Biochemist: How does a small helical protein hold on to a site that mixes greasy aromatic rings, flexible lysines and exposed loop backbone? The target is a bacterial N-acetylmuramoyl-L-alanine amidase, and the binder has 65 residues.

Target sequence: MRTIKYIVLHCTATSQTTTIESIKRFWREKLGWKNVGYHYIIKADGEIVQLADLNTISNGVKGHNRYSVHIAYIGGVEKGKAVDNRTVHQKASQVKLLRELQAKYPTAEILGHRDLSPDLNGDGIISPHEWTKECPSFDVKQWLKEINF

Starting binder: QKSAEEKRYLEKIYGAETFDEIKEAYKALRRAGYRMSDEDKEKLGETPELAFYYFQIKNNDQIEV

Structural biologist: It has to cover the nonpolar surfaces while finding partners for the polar groups it buries. Here the binder's fourth helix and the loop after it supply most of the contacts, helped by the second and third helices. Every structure and outcome we discuss is computed, with no measurement behind it. Each trial is compared with the parent, the best design so far.

Biochemist: What does Lys43 to Tyr do, in the binder's third helix?

Structural biologist: It underperforms badly in silico. Lys43 has no steady target contact, yet the variant cannot be placed on the target with confidence. The contacts don't explain why.

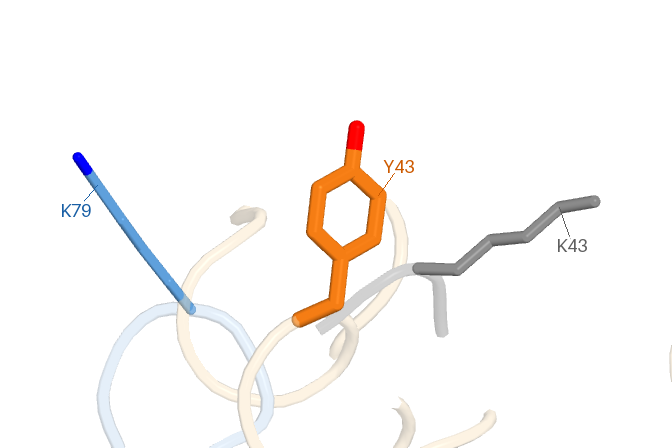
Lys43 to Tyr overlaid on the parent's pose near target Lys79, with the old side chain gray, the new one orange and target residues blue. Throughout, dashed lines are the polar contacts of just the one model drawn; the text counts only contacts that most of the models share.

Biochemist: And Gln62 to Trp, in the binder's terminal loop?

Structural biologist: That also falls far below the parent. Gln62 rests against target Trp33 and Lys62, whereas the tryptophan variant has no reliable pose. The bulky indole may not fit there.

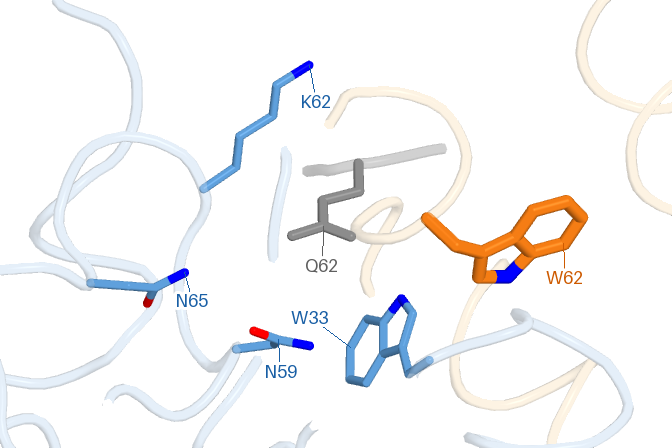
Gln62 to Trp overlaid on the parent's pose, with target Trp33 and Lys62.

Biochemist: What about Phe19 to Leu, in the second helix?

Structural biologist: It underperforms by a wide margin. Phe19 packs against target Phe26, Lys30 and Leu31, and with leucine the pose becomes uncertain. Leucine is hydrophobic too, so the ring's size or flat face probably matters.

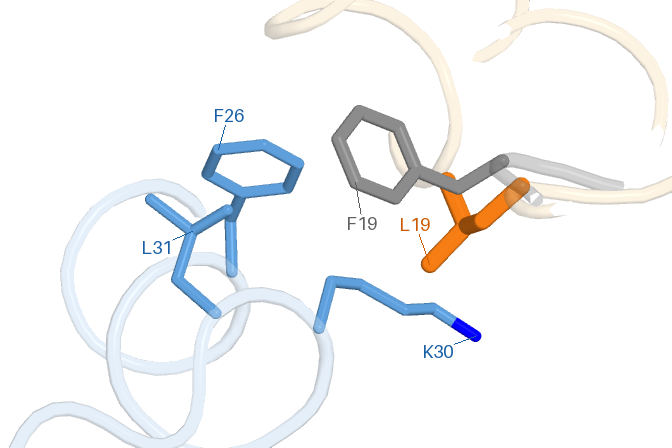
Phe19 to Leu overlaid on the parent's pose, with target Phe26, Lys30 and Leu31.

Biochemist: How do Ala51 to Glu, in the fourth helix, and Gln62 to Asp fare together?

Structural biologist: They greatly outperform the parent in silico, and both carry forward. Ala51 has no steady contact, but Glu51 hydrogen-bonds to the backbone of target Gly80. Asp62 gives up target Lys62, stays against Trp33 and hydrogen-bonds to it. Binder Gln56 and Asn59 also gain contact with target Ala13, while binder Lys58 loses target Glu134 and binder Asn59 loses target His113. Better polar pairing may explain the gain, but neither mutation can claim it alone.

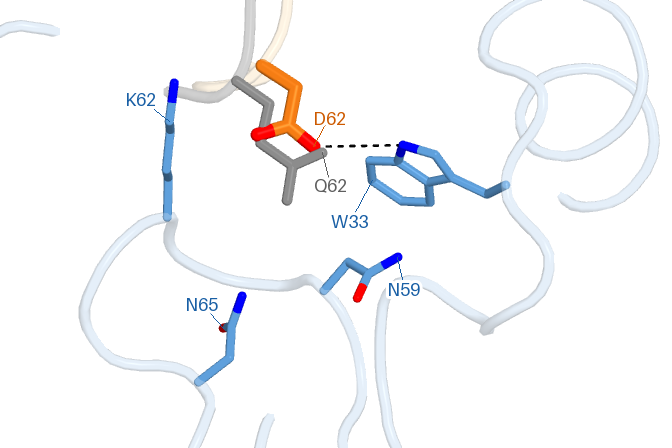
Gln62 to Asp, with target Trp33, Asn59, Lys62 and Asn65.

Biochemist: What happens with Asn60 to His, just past the fourth helix?

Structural biologist: It clearly outperforms the parent and takes its place. Asn60 only grazes target Leu31 and Trp33. His60 packs against both, reaches target Phe26 and hydrogen-bonds to Trp27. An imidazole offers a flat ring and polar nitrogens, which seems to suit this aromatic patch. Binder Asn59 also gains hydrogen bonds to target Tyr38 and the Cys11 backbone.

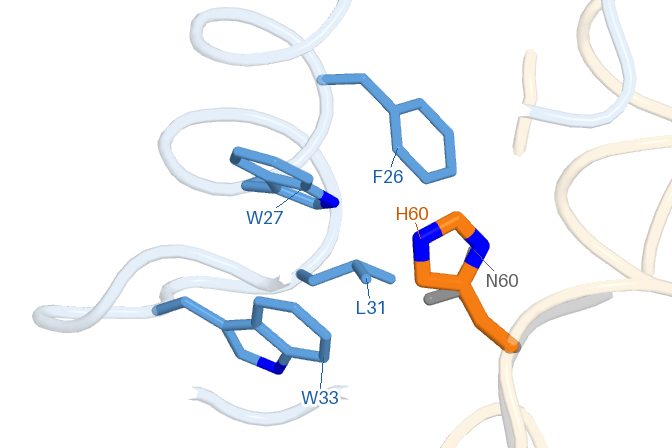
Asn60 to His, with target Phe26, Trp27, Leu31 and Trp33.

Biochemist: And Arg30 to Asn, in the second helix?

Structural biologist: It comes out about level, so the parent stays. Neither side chain holds a steady target contact, which fits the lack of effect.

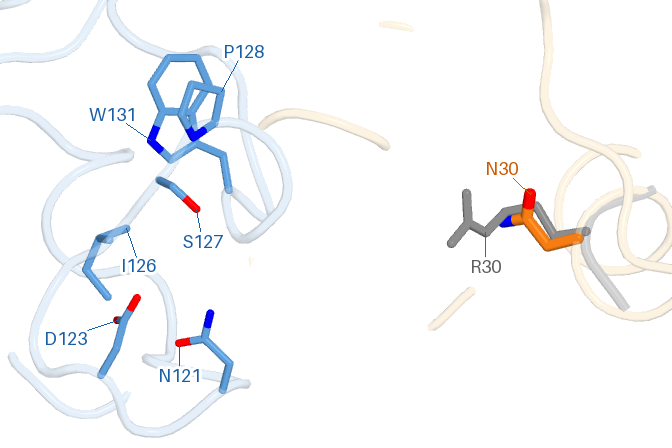
Arg30 to Asn, with target Asp123, Ile126 and Trp131.

Biochemist: What does Asp62 to Gly do?

Structural biologist: It underperforms heavily in silico. Glycine has no side chain to lay against target Trp33. Binder Asn59 also loses its bond to target Cys11, and His60 leaves target Phe26, perhaps because the loop becomes more flexible.

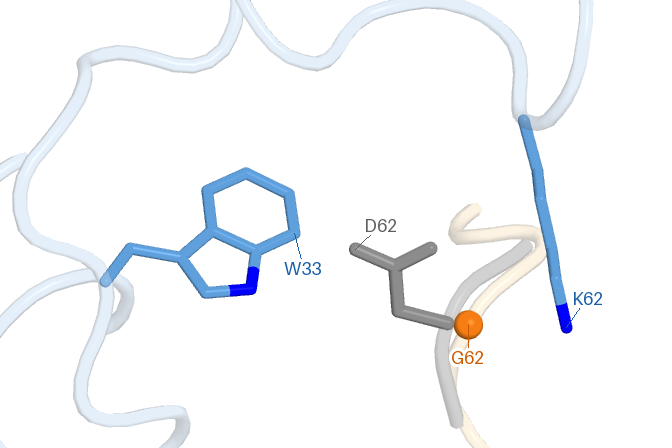
Asp62 to Gly, with target Trp33 and Lys62.

Biochemist: How about Lys41 to Trp, in the third helix?

Structural biologist: The variant lands far behind the parent. Lys41 lies against target Gly80, which tryptophan hardly reaches. The binder shifts, parting Phe55 from target Ala13 and His60 from target Phe26. A rigid indole may be hard to accommodate where a slender chain fits.

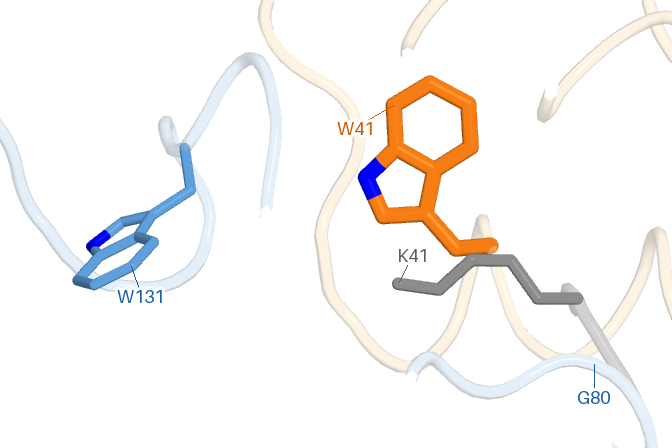
Lys41 to Trp, with target Gly80 and Trp131.

Biochemist: Suppose Arg30 to Ser comes with Ile63 to Glu, in the terminal loop?

Structural biologist: The pair underperforms markedly. Ser30 just brushes target Ile126, where arginine has no steady partner. Ile63 packs on target Leu31, but Glu63 loses that and only skims target Trp33 and Lys62. Binder Asp62 comes off Trp33 too. Trading a hydrophobic contact for a charge is a plausible cause, though this trial doesn't isolate it.

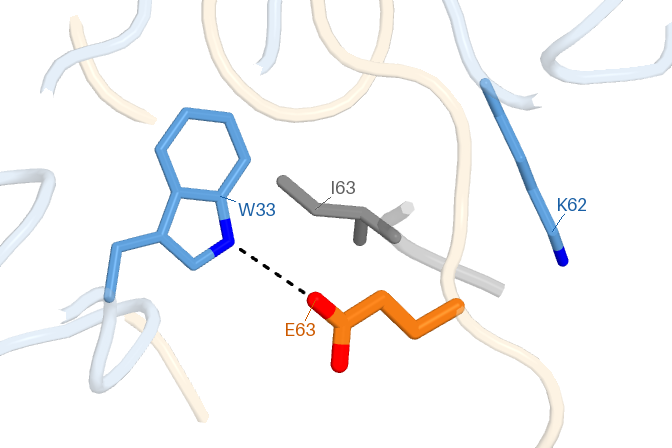
Ile63 to Glu, with the parent overlaid on the new pose beside target Trp33 and Lys62.

Biochemist: And Met36 to Leu, between the second and third helices, with Asp62 to His?

Structural biologist: They roughly match the parent and are not kept. Position 36 has no steady contact either way. His62 retains target Trp33, adds packing on target Asn59 and Lys62, and hydrogen-bonds to that asparagine's backbone. Meanwhile the binder's own Asn59 loses its bonds to target Cys11 and Tyr38, and His60 loses target Phe26. Gains and losses may cancel.

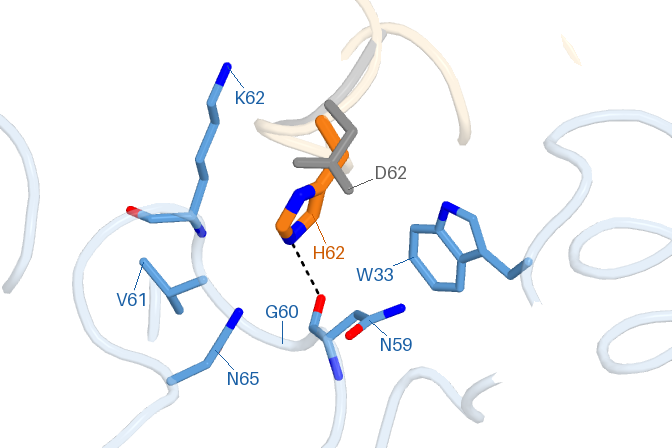
Asp62 to His, with target Trp33, Asn59 and Lys62.

Biochemist: What of Lys41 to Tyr with Asn59 to Ile, at the end of the fourth helix?

Structural biologist: Together they underperform severely in silico. Tyr41 keeps target Gly80 and adds Lys79. Ile59 gives up asparagine's bonds to target Cys11 and Tyr38, packs more widely, including on Val77 and Ala82, and pairs its backbone with Glu134 and Cys135. The pose moves, forming salt bridges to target Lys81 and Glu134 but breaking contacts made by binder Phe19, Glu51 and His60. The new contacts don't appear to compensate, and either mutation could be responsible.

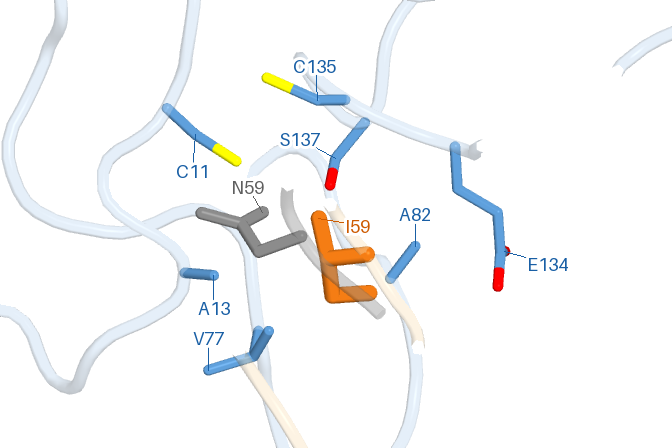
Asn59 to Ile, with the parent overlaid on the new pose beside target Cys11, Ala13, Val77 and Cys135.

Biochemist: What does Phe19 to Val give?

Structural biologist: A design that trails the parent by a long way. Valine still touches target Phe26 and Lys30, but binder Phe55 loses target Ala13 and Asp61 loses its bond to target His113. As with leucine, a smaller aliphatic group seems a poor substitute for the ring.

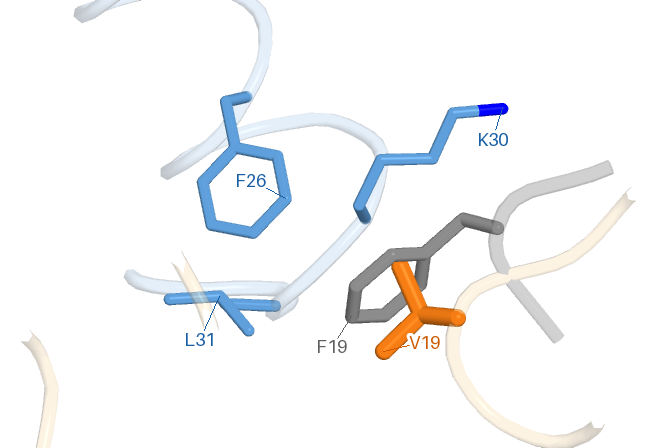
Phe19 to Val, with target Phe26, Lys30 and Leu31.

Biochemist: And Lys41 to Tyr by itself?

Structural biologist: It underperforms sharply. Tyrosine packs on target Gly80 just as lysine does, so the contacts offer no explanation. Given the tryptophan result, lysine's charge or flexibility may matter. This mutation could also account for the earlier drop alongside Ile59.

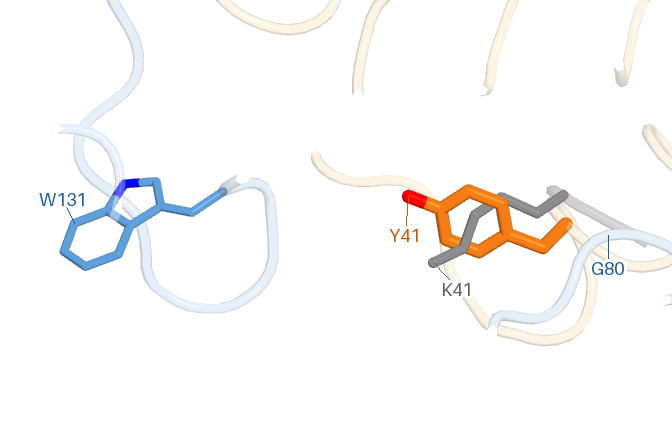
Lys41 to Tyr, with target Gly80 and Trp131.

Biochemist: How does Glu51 to Gln fare?

Structural biologist: It is on a par with the parent, which stays. Gln51 loses the hydrogen bond to target Gly80 and makes only a glancing contact, while binder Asp38 and Glu42 gain packing on target Lys81 and Lys79, respectively. That bond looks dispensable, or at least replaceable.

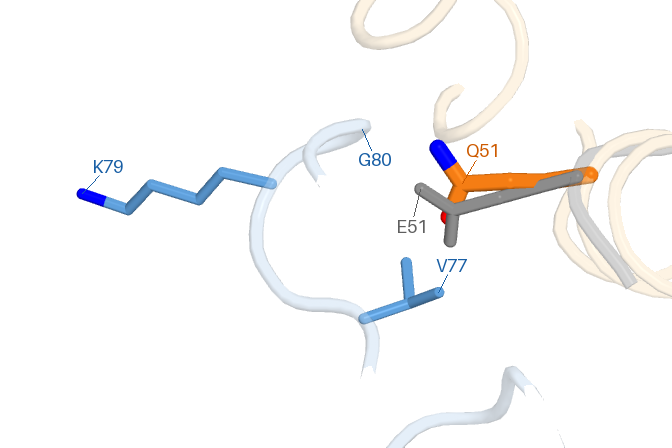
Glu51 to Gln, with target Val77, Lys79 and Gly80.

Biochemist: What about two loop mutations, Arg35 to Ser and Asp61 to Ile?

Structural biologist: They underperform by a large margin in silico. Position 35 has no steady contact before or after. Asp61 packs on target Lys62 and hydrogen-bonds to its backbone and to His113. Isoleucine's side chain cannot make those bonds and merely grazes target Leu31. The pose shifts, and binder His60, Asp62 and Ile63 all lose packing. I suspect position 61, although both changed together.

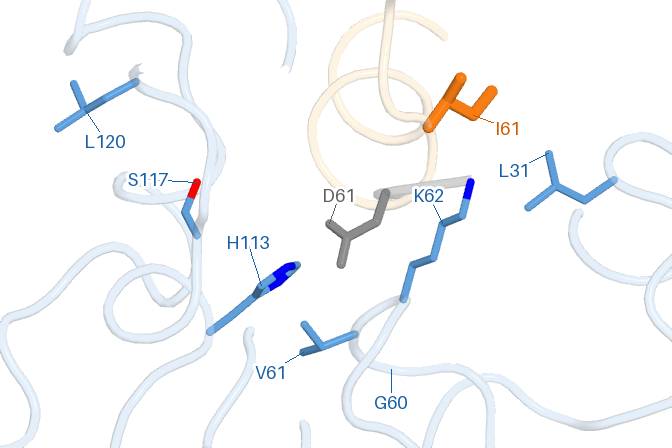
Asp61 to Ile, with target Leu31, Lys62 and His113.

Biochemist: And Glu51 to Gln combined with Asn59 to Gln?

Structural biologist: That plainly underperforms the parent. Gln51 again loses its bond to target Gly80. Gln59 keeps asparagine's contacts with target Cys11, Ala13, Tyr38 and Cys135, but neighboring His60 comes off target Phe26. Since Gln51 alone is neutral, the extra methylene at 59 is the likelier cause, possibly by nudging the loop.

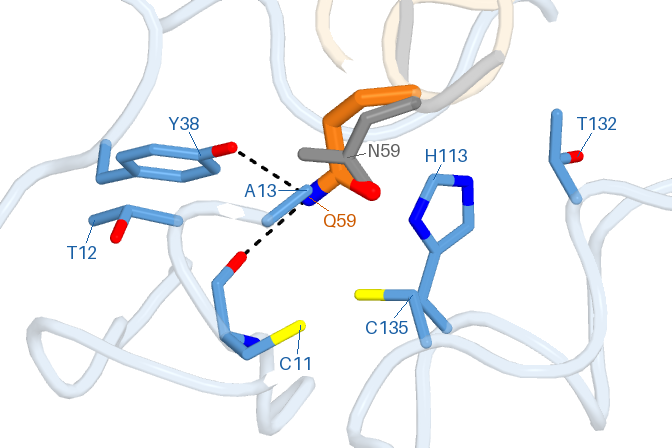
Asn59 to Gln, with target Cys11, Ala13, Tyr38 and Cys135.

Biochemist: What happens with Asp61 to Asn?

Structural biologist: It underperforms dramatically, despite the similar shape. Asn61 bonds to target Lys133 in place of Lys62 and His113, and binder His60 loses both target Phe26 and its bond to Trp27. The carboxylate probably anchors the loop in a way that a neutral amide cannot.

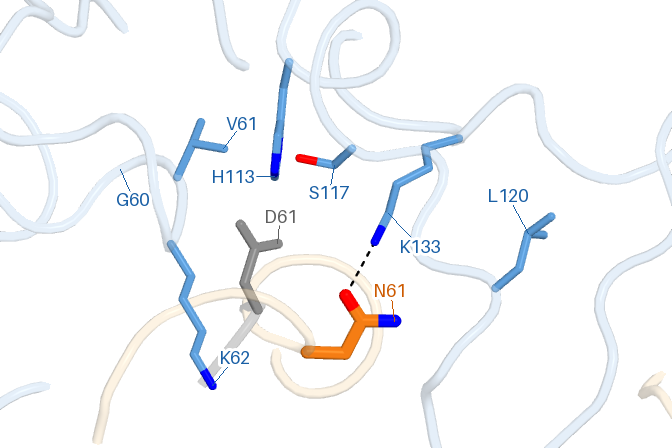
Asp61 to Asn, with target Lys62, His113 and Lys133.

Biochemist: And Phe55 to Tyr, in the fourth helix, with Asp61 to Ser?

Structural biologist: The pair falls well short of the parent in silico. Tyr55 keeps phenylalanine's packing on target Ala13, Val77 and Gly80 and adds a bond to the Gly80 backbone. Ser61 loses aspartate's hydrogen bonds and scarcely reaches target Lys62. The binder shifts, gaining a salt bridge from Lys41 to target Glu134, while its Gln56 and Asn59 lose target Ala13 and the bond to target Cys11 breaks. This fits the other losses of Asp61, so tyrosine's own effect remains unknown.

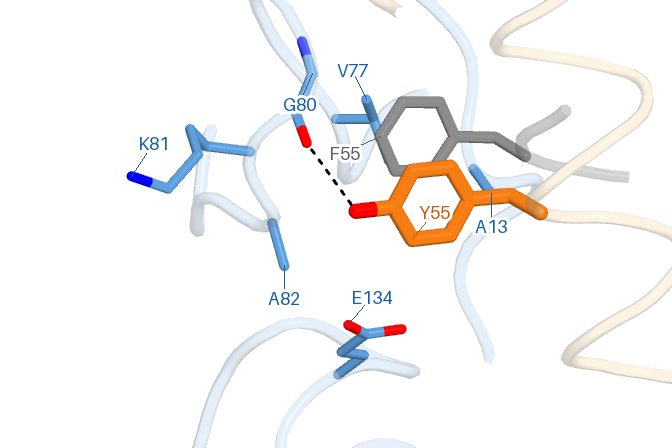
Phe55 to Tyr, with target Ala13, Val77 and Gly80.

Biochemist: Which design comes out best overall?

Structural biologist: The one carrying Ala51 to Glu, Asn60 to His and Gln62 to Asp. It far outperforms the start in silico, and its predicted interface is confident.

Final binder: QKSAEEKRYLEKIYGAETFDEIKEAYKALRRAGYRMSDEDKEKLGETPELEFYYFQIKNHDDIEV

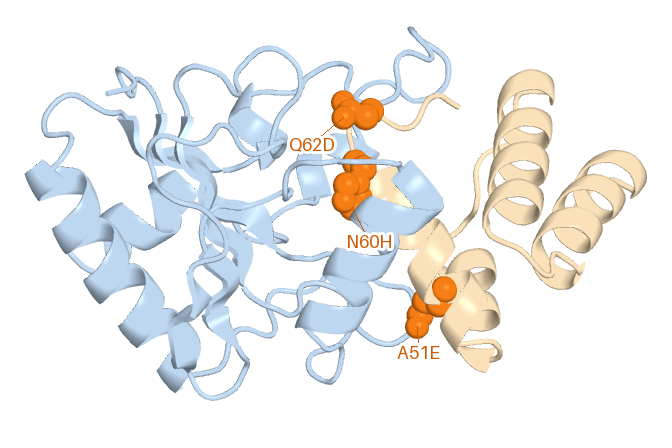
The final complex, with the target pale blue, the binder pale orange and the side chains that differ from the start as orange spheres.

Biochemist: So what does this target want from a binder?

Structural biologist: The predictions favor rings around target Phe26, supplied by binder Phe19, Phe52, Tyr53 and His60, with the histidine also bonding to target Trp27. Binder Phe55 covers target Ala13, Val77 and Gly80, and Ile63 covers target Leu31, though neither is varied alone.

For polar contacts, they favor Asp61 facing target Lys62 and His113, and a short amide at binder position 59 for target Cys11 and Tyr38, while Gln56 bonds to the backbone of target Thr12 and Ala13. Binder position 62 prefers a modest polar side chain against target Trp33, aspartate or possibly histidine, and 51 accepts glutamate or glutamine.

They argue against smaller aliphatic residues at 19, aromatics at 41, tyrosine at 43, glycine or tryptophan at 62, and removing the carboxylate at 61. Extra contacts that come with a displaced pose bring no predicted benefit here.